Nanobody designs against an Aspergillus PLD phosphodiesterase domain-containing protein

The starting design is a 124-residue nanobody that rests its three CDR loops against a PLD phosphodiesterase domain-containing protein from Aspergillus. All structures and binding outcomes here come from computation, and none has been measured.

Target sequence, possibly one domain of the protein: MAYEEPSENTQGIIEKIRNIIKEEKAVIGQYQAGVGWEYSGEDISNETKALNKELDNDDFQVIKCNVLHLVNNGTIHNRTGHLLIIPLFGSANFGPDEPVLRYHHIIQTRTIYGQNLDLIIVALKKK

Starting nanobody: QVQLVESGGGLVQAGDSLTLSCAASGRTSSIFAMGWFRQHPGKEREFVASILLGPGRTYYADSVKGRFTISRDDVKNMVYLQMNSLKPEDTAVYYCAANTKGRGPRKAENYDYWGQGTQVTVSS

Here is the predicted structure of the unmutated complex.
Amino acid sequence: MAYEEPSENTQGIIEKIRNIIKEEKAVIGQYQAGVGWEYSGEDISNETKALNKELDNDDFQVIKCNVLHLVNNGTIHNRTGHLLIIPLFGSANFGPDEPVLRYHHIIQTRTIYGQNLDLIIVALKKK
Amino acid sequence: QVQLVESGGGLVQAGDSLTLSCAASGRTSSIFAMGWFRQHPGKEREFVASILLGPGRTYYADSVKGRFTISRDDVKNMVYLQMNSLKPEDTAVYYCAANTKGRGPRKAENYDYWGQGTQVTVSS
């Protein structure tokens, strides 16, 4: 529940990341066959650093923030016990009638279904 | 350090097909994506089609979807553009391009190596 709705600042950062990808300014990392890639580059890094500052709060420490492209369904391992999943492009779901919400906090490992998905995955550790 | 040579252009009738070829040489392992752009007389180069060489994912301009197909031969370091149902509006100089920067595959500014171009002329 600590991440029920993003702040205006957080929403703005997410939208900047969407635009960097849409305008093809992000660096596309090494393709892992059947899985996808990580977006990187200075523009992405600047915004993920800003996102980390917005998401770090009294309840949670941000451990890692990845901006990913998934070509097919993928298991998102939840090693820290808390993940924040932020869909950027594509239609992601956890199964029939279970869409991934725009700002979705999960406490267990889940499989994300969909093709050609762009997502932000934030690993959080409870303080 | 990457050289690109196009071939296969020519004069054809509306409705005909052509295949353009692009041979890559030099440091081809550095190529992230290859694409085709075209330039109509007096206009800027416009995106036609591209392929990410790792995953093989293809991209097309709306004006050519369903008519053009980009493909590759990794062994020969070749990229092809199959052009079907050609229209007079497809008349242009077609350029092969390589993107070694690792940015997205549809913007001409992300391509750092270019071929000399091959003329395609489609008559009515």
């Amino acid at each position: 529940m600590a991440y029920e709705e993003p702040s205006e600042n957080t929403q703005g950062i997410i939208e900047k990341i969407r635009n960097i990808i849409k305008e093809e300014k992000a660096v596309i990392g090494q393709y892992q066959a059947g899985v996808g890639w990580e977006y990187s580059g200075e523009d992405i890094s600047n915004e993920t650093k800003a996102l980390n500052k917005e998401l770090d709060n009294d309840d949670f420490q941000v451990i890692k923030c990845n901006v990913l492209h998934l070509v097919n369904n993928g298991t998102i391992h939840n090693r820290t016990g808390h993940l924040l999943i932020i869909p950027l492009f594509g239609s992601a779901n956890f199964g029939p009638d279970e869409p991934v919400l725009r700002y979705h906090h999960i406490i267990q490992t889940r499989t994300i279904y969909g093709q050609n998905l762009d997502l932000i995955i934030v690993a959080l550790k409870k303080k | 350090q990457v050289q690109l040579v196009e071939s296969g252009g020519g004069l054809v009738q509306a409705g005909d097909s052509l295949t353009l070829s692009c041979a890559a040489s030099g440091r081809t392992s550095s190529i992230f994506a290859m694409g085709w752009f075209r330039q109509h007389p007096g206009k800027e180069r416009e995106f036609v089609a591209s392929i990410l060489l790792g995953p093989g994912r293809t991209y097309y301009a709306d004006s050519v979807k369903g008519r053009f197909t980009i493909s590759r031969d990794d062994v020969k370091n070749m990229v092809y553009l199959q052009m079907n149902s050609l229209k007079p509006e497809d008349t242009a100089v077609y350029y092969c391009a390589a993107n070694t920067k690792g940015r997205g595959p549809r913007k001409a500014e992300n391509y750092d190596y270019w071929g000399q171009g091959t003329q395609v002329t489609v008559s009515s």

Residues are numbered sequentially along each chain, with no antibody numbering scheme. In CDR1, Phe32 lies against target Ile28. In CDR2, Leu52 meets target Trp37, Pro55 meets target Tyr31, and Arg57 hydrogen-bonds to target His69 and Asn116. In CDR3, Gly102 pairs backbone to backbone with target Ile28, and Arg103 hydrogen-bonds to the backbone of target Lys25. Arg106, Lys107 and Asn110 of the same loop gather around target Glu24, with Arg106 forming a salt bridge. This design is the first running best, and every change below is made in the nanobody.

1. Leu52Asn + Gly54Val + Arg103Tyr sends computed binding down. The nanobody can no longer be placed reliably, so there are no new contacts to read. Leu52 had offered a hydrophobic surface to target Trp37, Gly54 had grazed target Tyr31, and Arg103 had bonded to the backbone of target Lys25. Polar asparagine may be a poor partner for the tryptophan, but any of the three changes could be responsible.

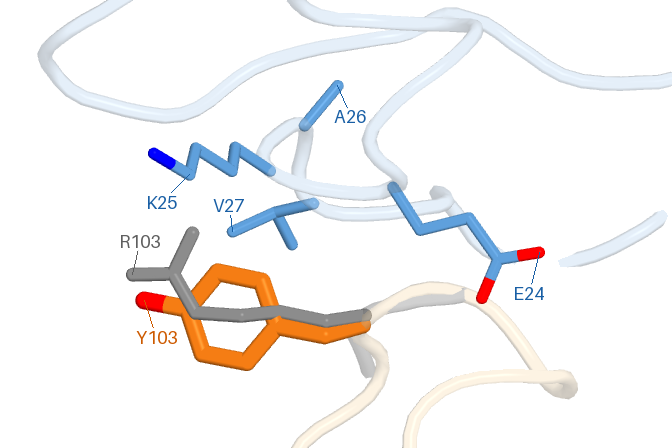
Arg103Tyr near target Glu24, Lys25, Ala26 and Val27, with the old side chain gray, the new one orange and target residues blue. In every panel, a dashed line is a polar contact in that particular model; the text goes by what most predictions agree on, which may be fewer bonds.

2. With Arg57Asn, computed binding goes up, and this design becomes the running best. The arginine had reached to target His69 and Asn116. The shorter asparagine gives up those hydrogen bonds and settles against target Trp37, which suggests that a close fit at the tryptophan is worth more than the long polar reach.

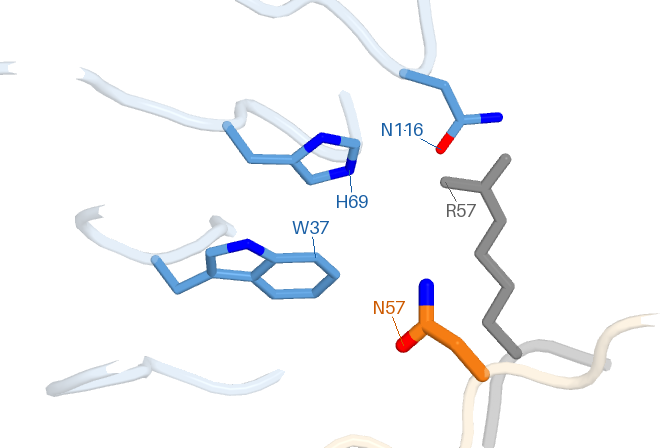
Arg57Asn with target Trp37, His69 and Asn116.

3. Phe32Ile + Pro55Val + Tyr59Val brings computed binding down sharply, and no dependable pose emerges. Phe32 had rested on target Ile28, Pro55 on target Tyr31 and Trp37, and Tyr59 had brushed that tryptophan. Replacing three rings with branched side chains plausibly spoils the fit to this hydrophobic surface, though the cost cannot be divided among them.

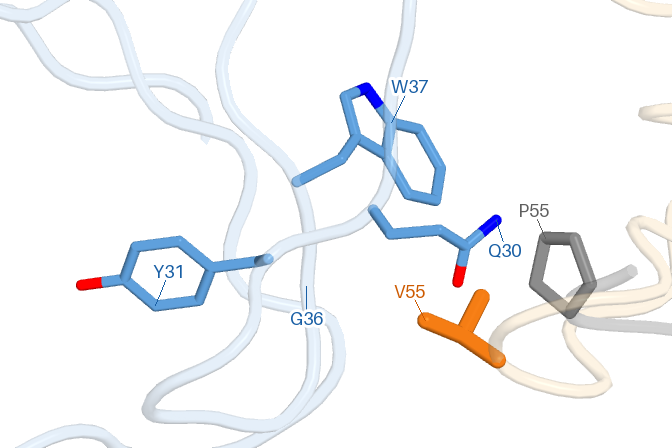
Pro55Val with target Gln30, Tyr31, Gly36 and Trp37.

4. Arg103Leu takes computed binding up and is carried forward with Asn57 in the new running best. Leucine cannot make the arginine's hydrogen bond to the backbone of target Lys25, but it still lies against that residue and now also meets target Val27. The likely gain is hydrophobic contact with the valine, perhaps helped by removing a positive charge from beside a lysine.

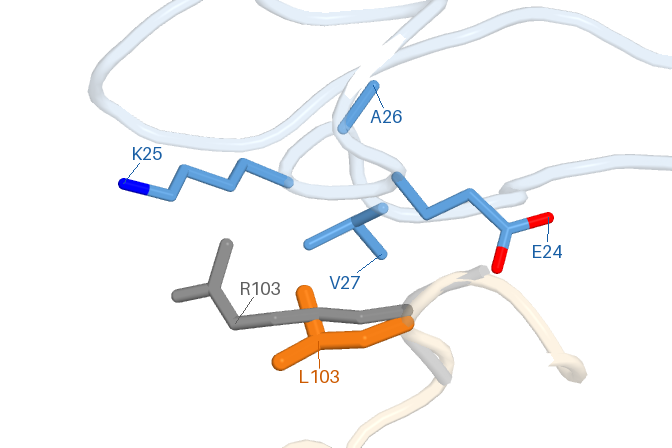
Arg103Leu with target Glu24, Lys25, Ala26 and Val27.

5. Computed binding goes down with Pro55Leu. Leucine keeps the proline's contacts with target Tyr31 and Trp37 and even reaches target Ala33. Elsewhere, however, Asn57 comes off Trp37, and Gly104 loses a backbone hydrogen bond that it makes with target Glu24 in the running best. The larger side chain may shift the whole nanobody on the target.

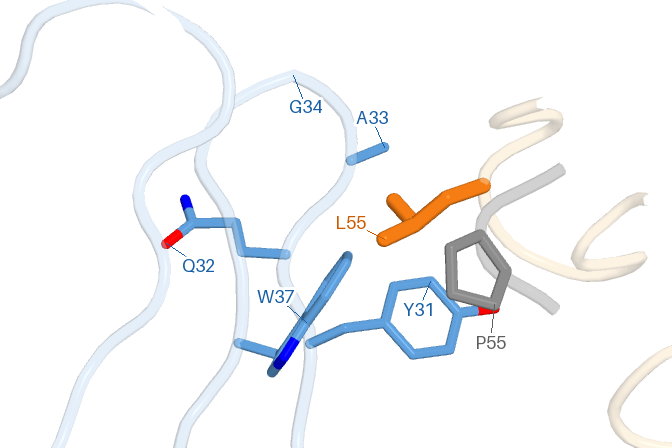
Pro55Leu with target Tyr31, Ala33 and Trp37.

6. Gly102Ile + Leu103Thr + Gly104Tyr drives computed binding far down, leaving the pose uncertain. The glycines had made backbone hydrogen bonds with target Ile28 and Glu24, respectively, while Leu103 covered target Lys25 and Val27. Adding bulk at both glycines could crowd a stretch of CDR3 that runs close to the target, and threonine offers less hydrophobic surface than leucine.

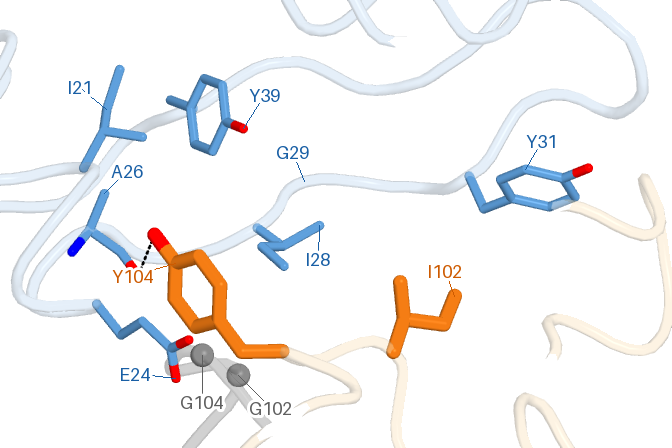
Gly104Tyr and Gly102Ile with target residues including Glu24, Ile28, Tyr31 and Tyr39.

7. For Gly54Leu + Pro55Ile + Tyr59Asp, computed binding goes down. Leu54 makes fuller contact with target Tyr31 than glycine did, and Ile55 keeps the proline's partners, but Asp59 loses the tyrosine's light touch on target Trp37. In CDR3, both the Gly104 backbone bond and the Arg106 salt bridge to target Glu24 disappear. A reshaped CDR2 seems to disturb the other end of the interface.

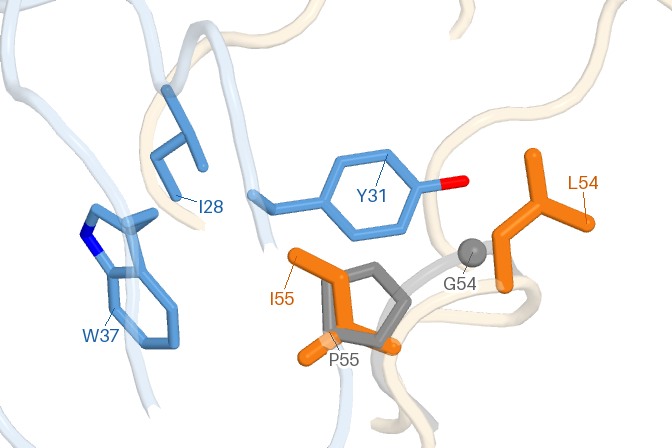
Pro55Ile and Gly54Leu with target Ile28, Tyr31 and Trp37.

8. Pro55Met moves computed binding down. Methionine lies against target Tyr31 and Trp37 just as proline does, so the contacts do not explain the loss. Taken with the leucine result, it suggests that proline's compact ring, or its restraint on the backbone, matters beyond simply being hydrophobic.

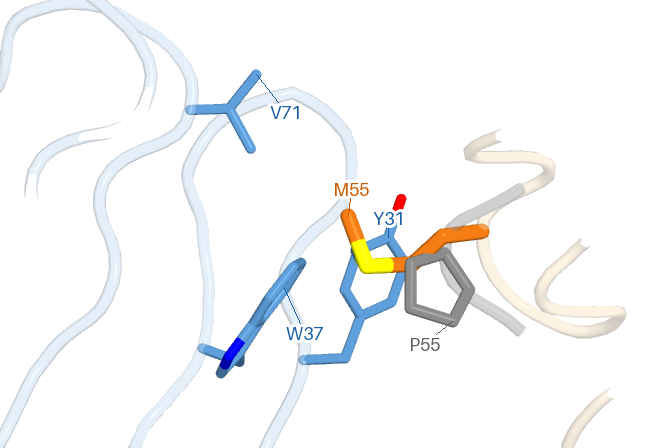
Pro55Met with target Tyr31, Trp37 and Val71.

9. Lys107Tyr leaves computed binding about level, and the running best keeps its lysine. Tyrosine rests against target Glu23 and Glu24 as the lysine does. Despite these acidic neighbours, a positive charge appears dispensable at this position.

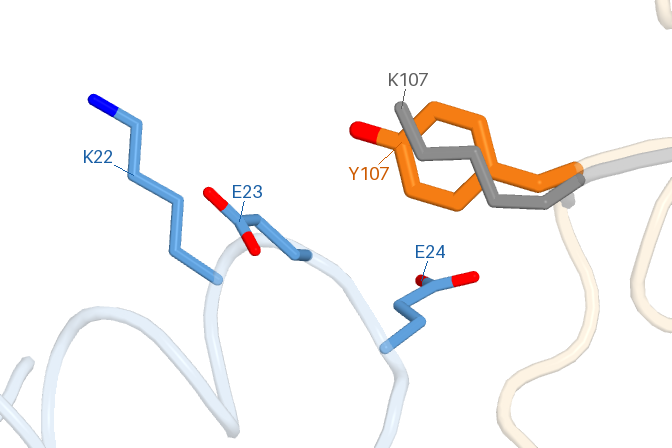
Lys107Tyr with target Lys22, Glu23 and Glu24.

10. After Pro55Ile + Lys101Leu + Arg106Gly, computed binding goes down steeply, and the model finds no convincing placement. Lys101 had only skimmed target Val27, but Pro55 had sat on the target's aromatic pair, Tyr31 and Trp37, and Arg106 had held target Glu24 by a salt bridge and a backbone hydrogen bond. Glycine cannot form that salt bridge, so the design probably weakens both ends of the interface at once.

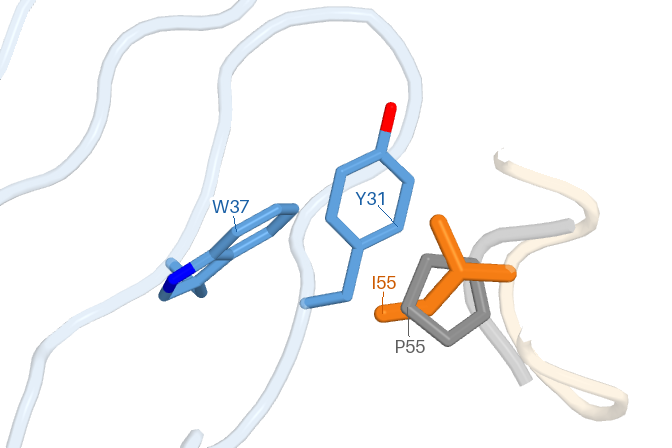
Pro55Ile with target Tyr31 and Trp37.

11. Gly54Ile + Asn57Tyr + Leu103Arg takes computed binding down. Tyr57 gains a hydrogen bond to target Tyr31 and lies against Tyr31, Trp37 and Val71, but Leu52 and Pro55 both lose Trp37. Ile54 finds no stable contact, Arg103 keeps target Lys25 without reaching Val27, and the Gly104 backbone bond goes. The tyrosine may be displacing its neighbours, although the return to arginine, less favored in design 4, could also account for the drop.

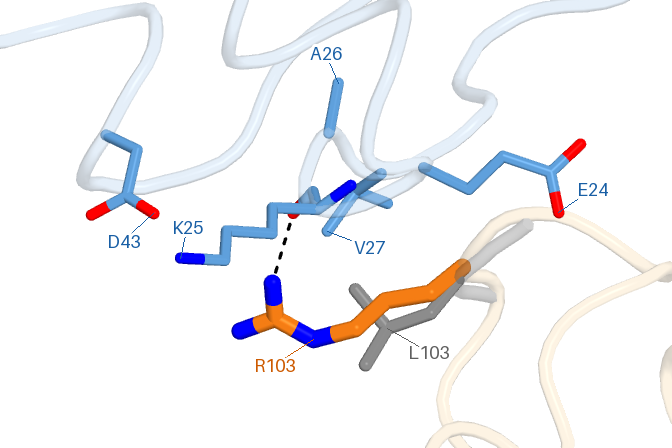
Leu103Arg with target Glu24, Lys25, Val27 and Asp43.

12. Pro105Ile alone sends computed binding far down, with no trustworthy pose remaining. The proline had made only a glancing contact with target Glu24, too little to explain such a loss. Its role is more likely to be shaping CDR3 so that the residues on either side meet the target.

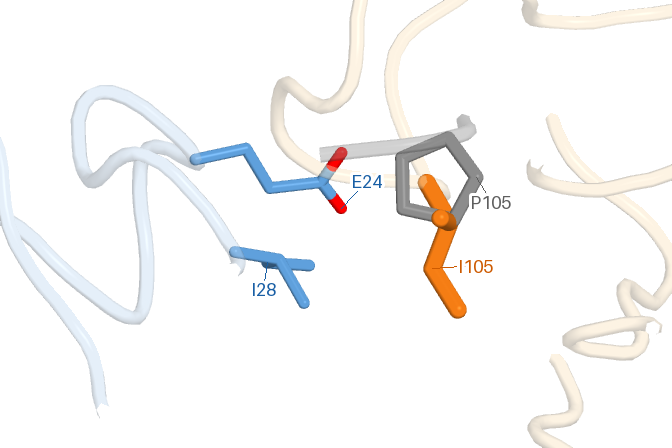
Pro105Ile with target Glu24 and Ile28.

13. With Gly102Ile, computed binding goes down by a wide margin. Isoleucine preserves the backbone pairing with target Ile28 and adds contact with target Val27 and Ile28, while Gly104 loses its bond to target Glu24. Those contacts hardly account for the size of the effect. A side chain that branches right beside the backbone may strain the loop here, and this change could have contributed to the drop in design 6.

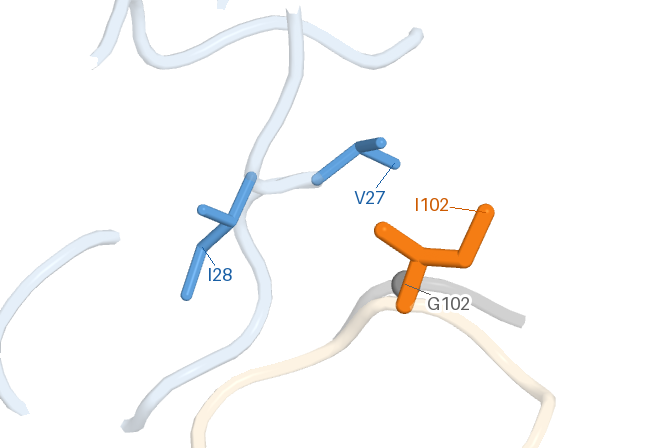
Gly102Ile with target Val27 and Ile28.

14. Leu52Phe + Gly102Arg + Asp112Asn sends computed binding up strongly, and all three changes enter the running best. Phe52 keeps the leucine's contact with target Trp37 and extends to target Ile28. Arg102 retains the backbone pairing with Ile28 and adds side-chain hydrogen bonds to the backbone of target Ile28 and Gly29. Position 112 makes no lasting contact before or after.

The larger ring and the arginine's hold on the target strand are both plausible sources of the gain, but this design does not separate them. Pro105 now sits more fully on target Glu24. Gly104 loses its bond to that residue, so the bond is apparently not essential.

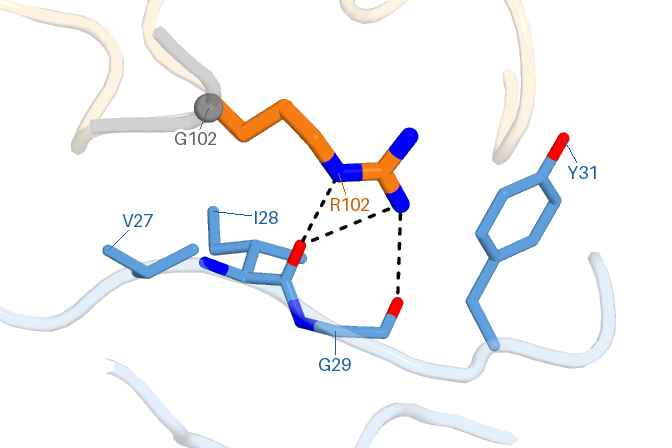
Gly102Arg with target Val27, Ile28, Gly29 and Tyr31.

15. Phe52Ile pulls computed binding a long way down. Where phenylalanine spanned target Ile28 and Trp37, isoleucine only grazes the tryptophan. Leu103 also comes away from target Lys25, and Pro105 from target Glu24. This single change supports a real role for the aromatic ring, which may seat CDR3 as well as fill its own site.

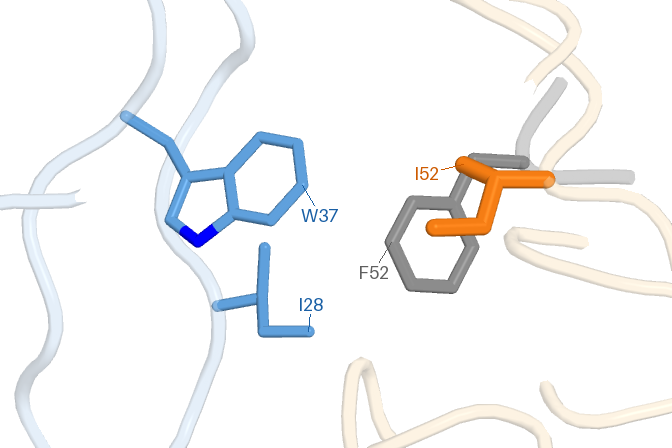
Phe52Ile with target Ile28 and Trp37.

16. Computed binding is essentially unchanged by Lys107Arg, so lysine stays. In the running best, Lys107 lies against target Glu24 and hydrogen-bonds to it through its own backbone. Arginine does both and also touches target Glu23. As with tyrosine, the identity of this side chain seems to matter little.

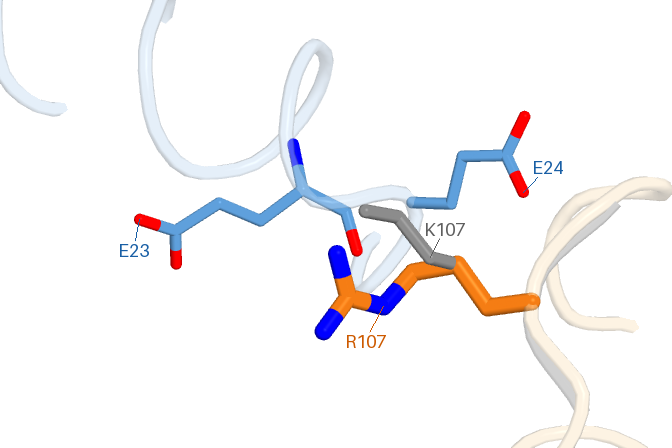
Lys107Arg with target Glu23 and Glu24.

17. Arg102Lys + Leu103Met + Asn110Ile turns computed binding down. Lys102 keeps the backbone pairing with target Ile28 but lacks the arginine's side-chain bonds to Ile28 and Gly29, and Met103 covers the same residues as leucine. Ile110 rests on target Glu24 but cannot bond to its backbone as asparagine did. The lost hydrogen bonds are the likeliest cost, and a new salt bridge from Lys107 to target Glu23 does not make up the difference.

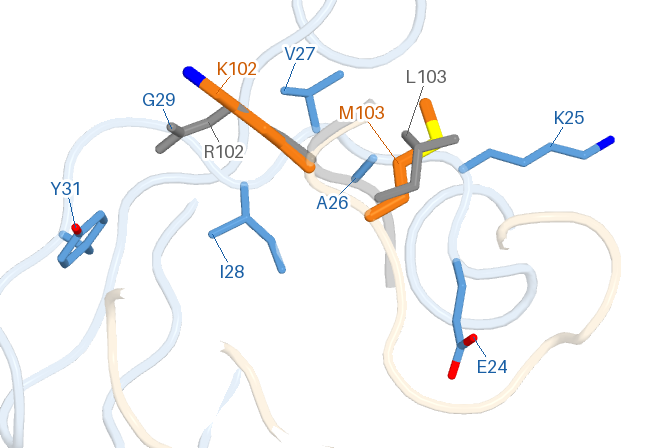
Leu103Met and Arg102Lys with target residues including Lys25, Val27, Ile28 and Gly29.

18. Gly104Leu brings computed binding down heavily. The glycine had only brushed target Glu24 and Ala26, whereas leucine presses against target Glu24, Ile28 and Tyr39. In exchange, Phe52 loses target Ile28, Leu103 loses target Lys25, and Pro105 loses Glu24. The added side chain seems to act as a wedge, which would also fit the result with tyrosine here in design 6.

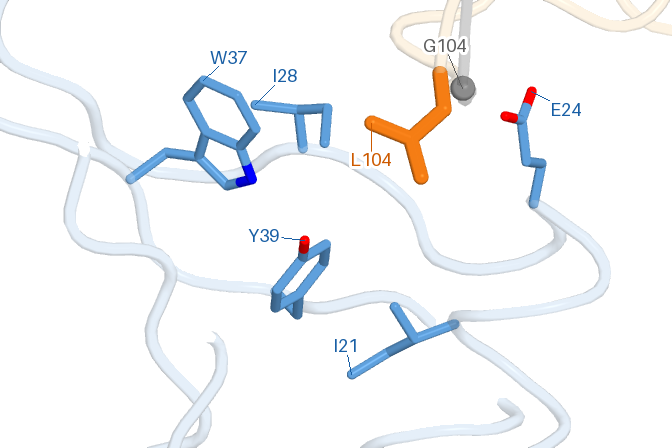
Gly104Leu with target Ile21, Glu24, Ile28, Trp37 and Tyr39.

The best overall is design 14, which carries Leu52Phe + Arg57Asn + Gly102Arg + Arg103Leu + Asp112Asn relative to the start. Its computed binding is far above that of the starting nanobody, and its interface is predicted with confidence.

Its sequence: QVQLVESGGGLVQAGDSLTLSCAASGRTSSIFAMGWFRQHPGKEREFVASIFLGPGNTYYADSVKGRFTISRDDVKNMVYLQMNSLKPEDTAVYYCAANTKRLGPRKAENYNYWGQGTQVTVSS

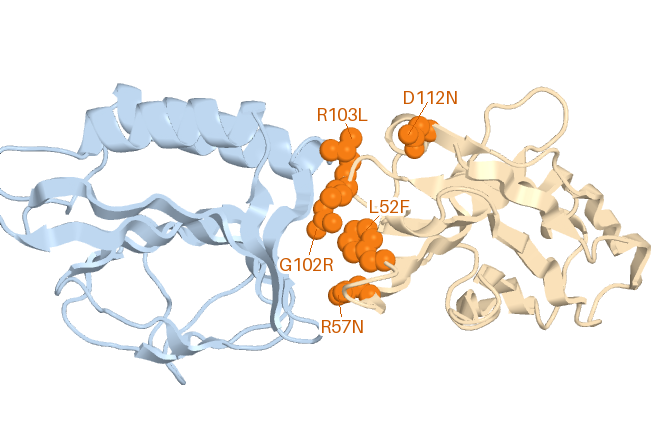
The whole final complex, with the target pale blue, the nanobody pale orange and the side chains that differ from the start as orange spheres.

For this target, the predictions favor a binder that covers the hydrophobic surface of Ile28, Tyr31 and Trp37 while holding the adjoining strand and Glu24 with polar contacts. On the nanobody, that means an aromatic ring at 52 spanning target Ile28 and Trp37, with Phe32 alongside, proline at 55 and a compact asparagine at 57. In CDR3 they favor arginine at 102 to bond with the strand's backbone, hydrophobic leucine at 103 against target Val27, and glycine and proline at 104 and 105. Arg106 and Asn110 supply the salt bridge and a hydrogen bond at target Glu24, though neither is changed on its own. Position 107 accepts lysine, arginine or tyrosine.

The predictions argue against isoleucine at 52 or 102, bulk at 104, and replacing the proline at 55 or 105. They also argue against adding contact for its own sake, since a larger side chain here often gains new neighbours while costing the rest of the nanobody its fit.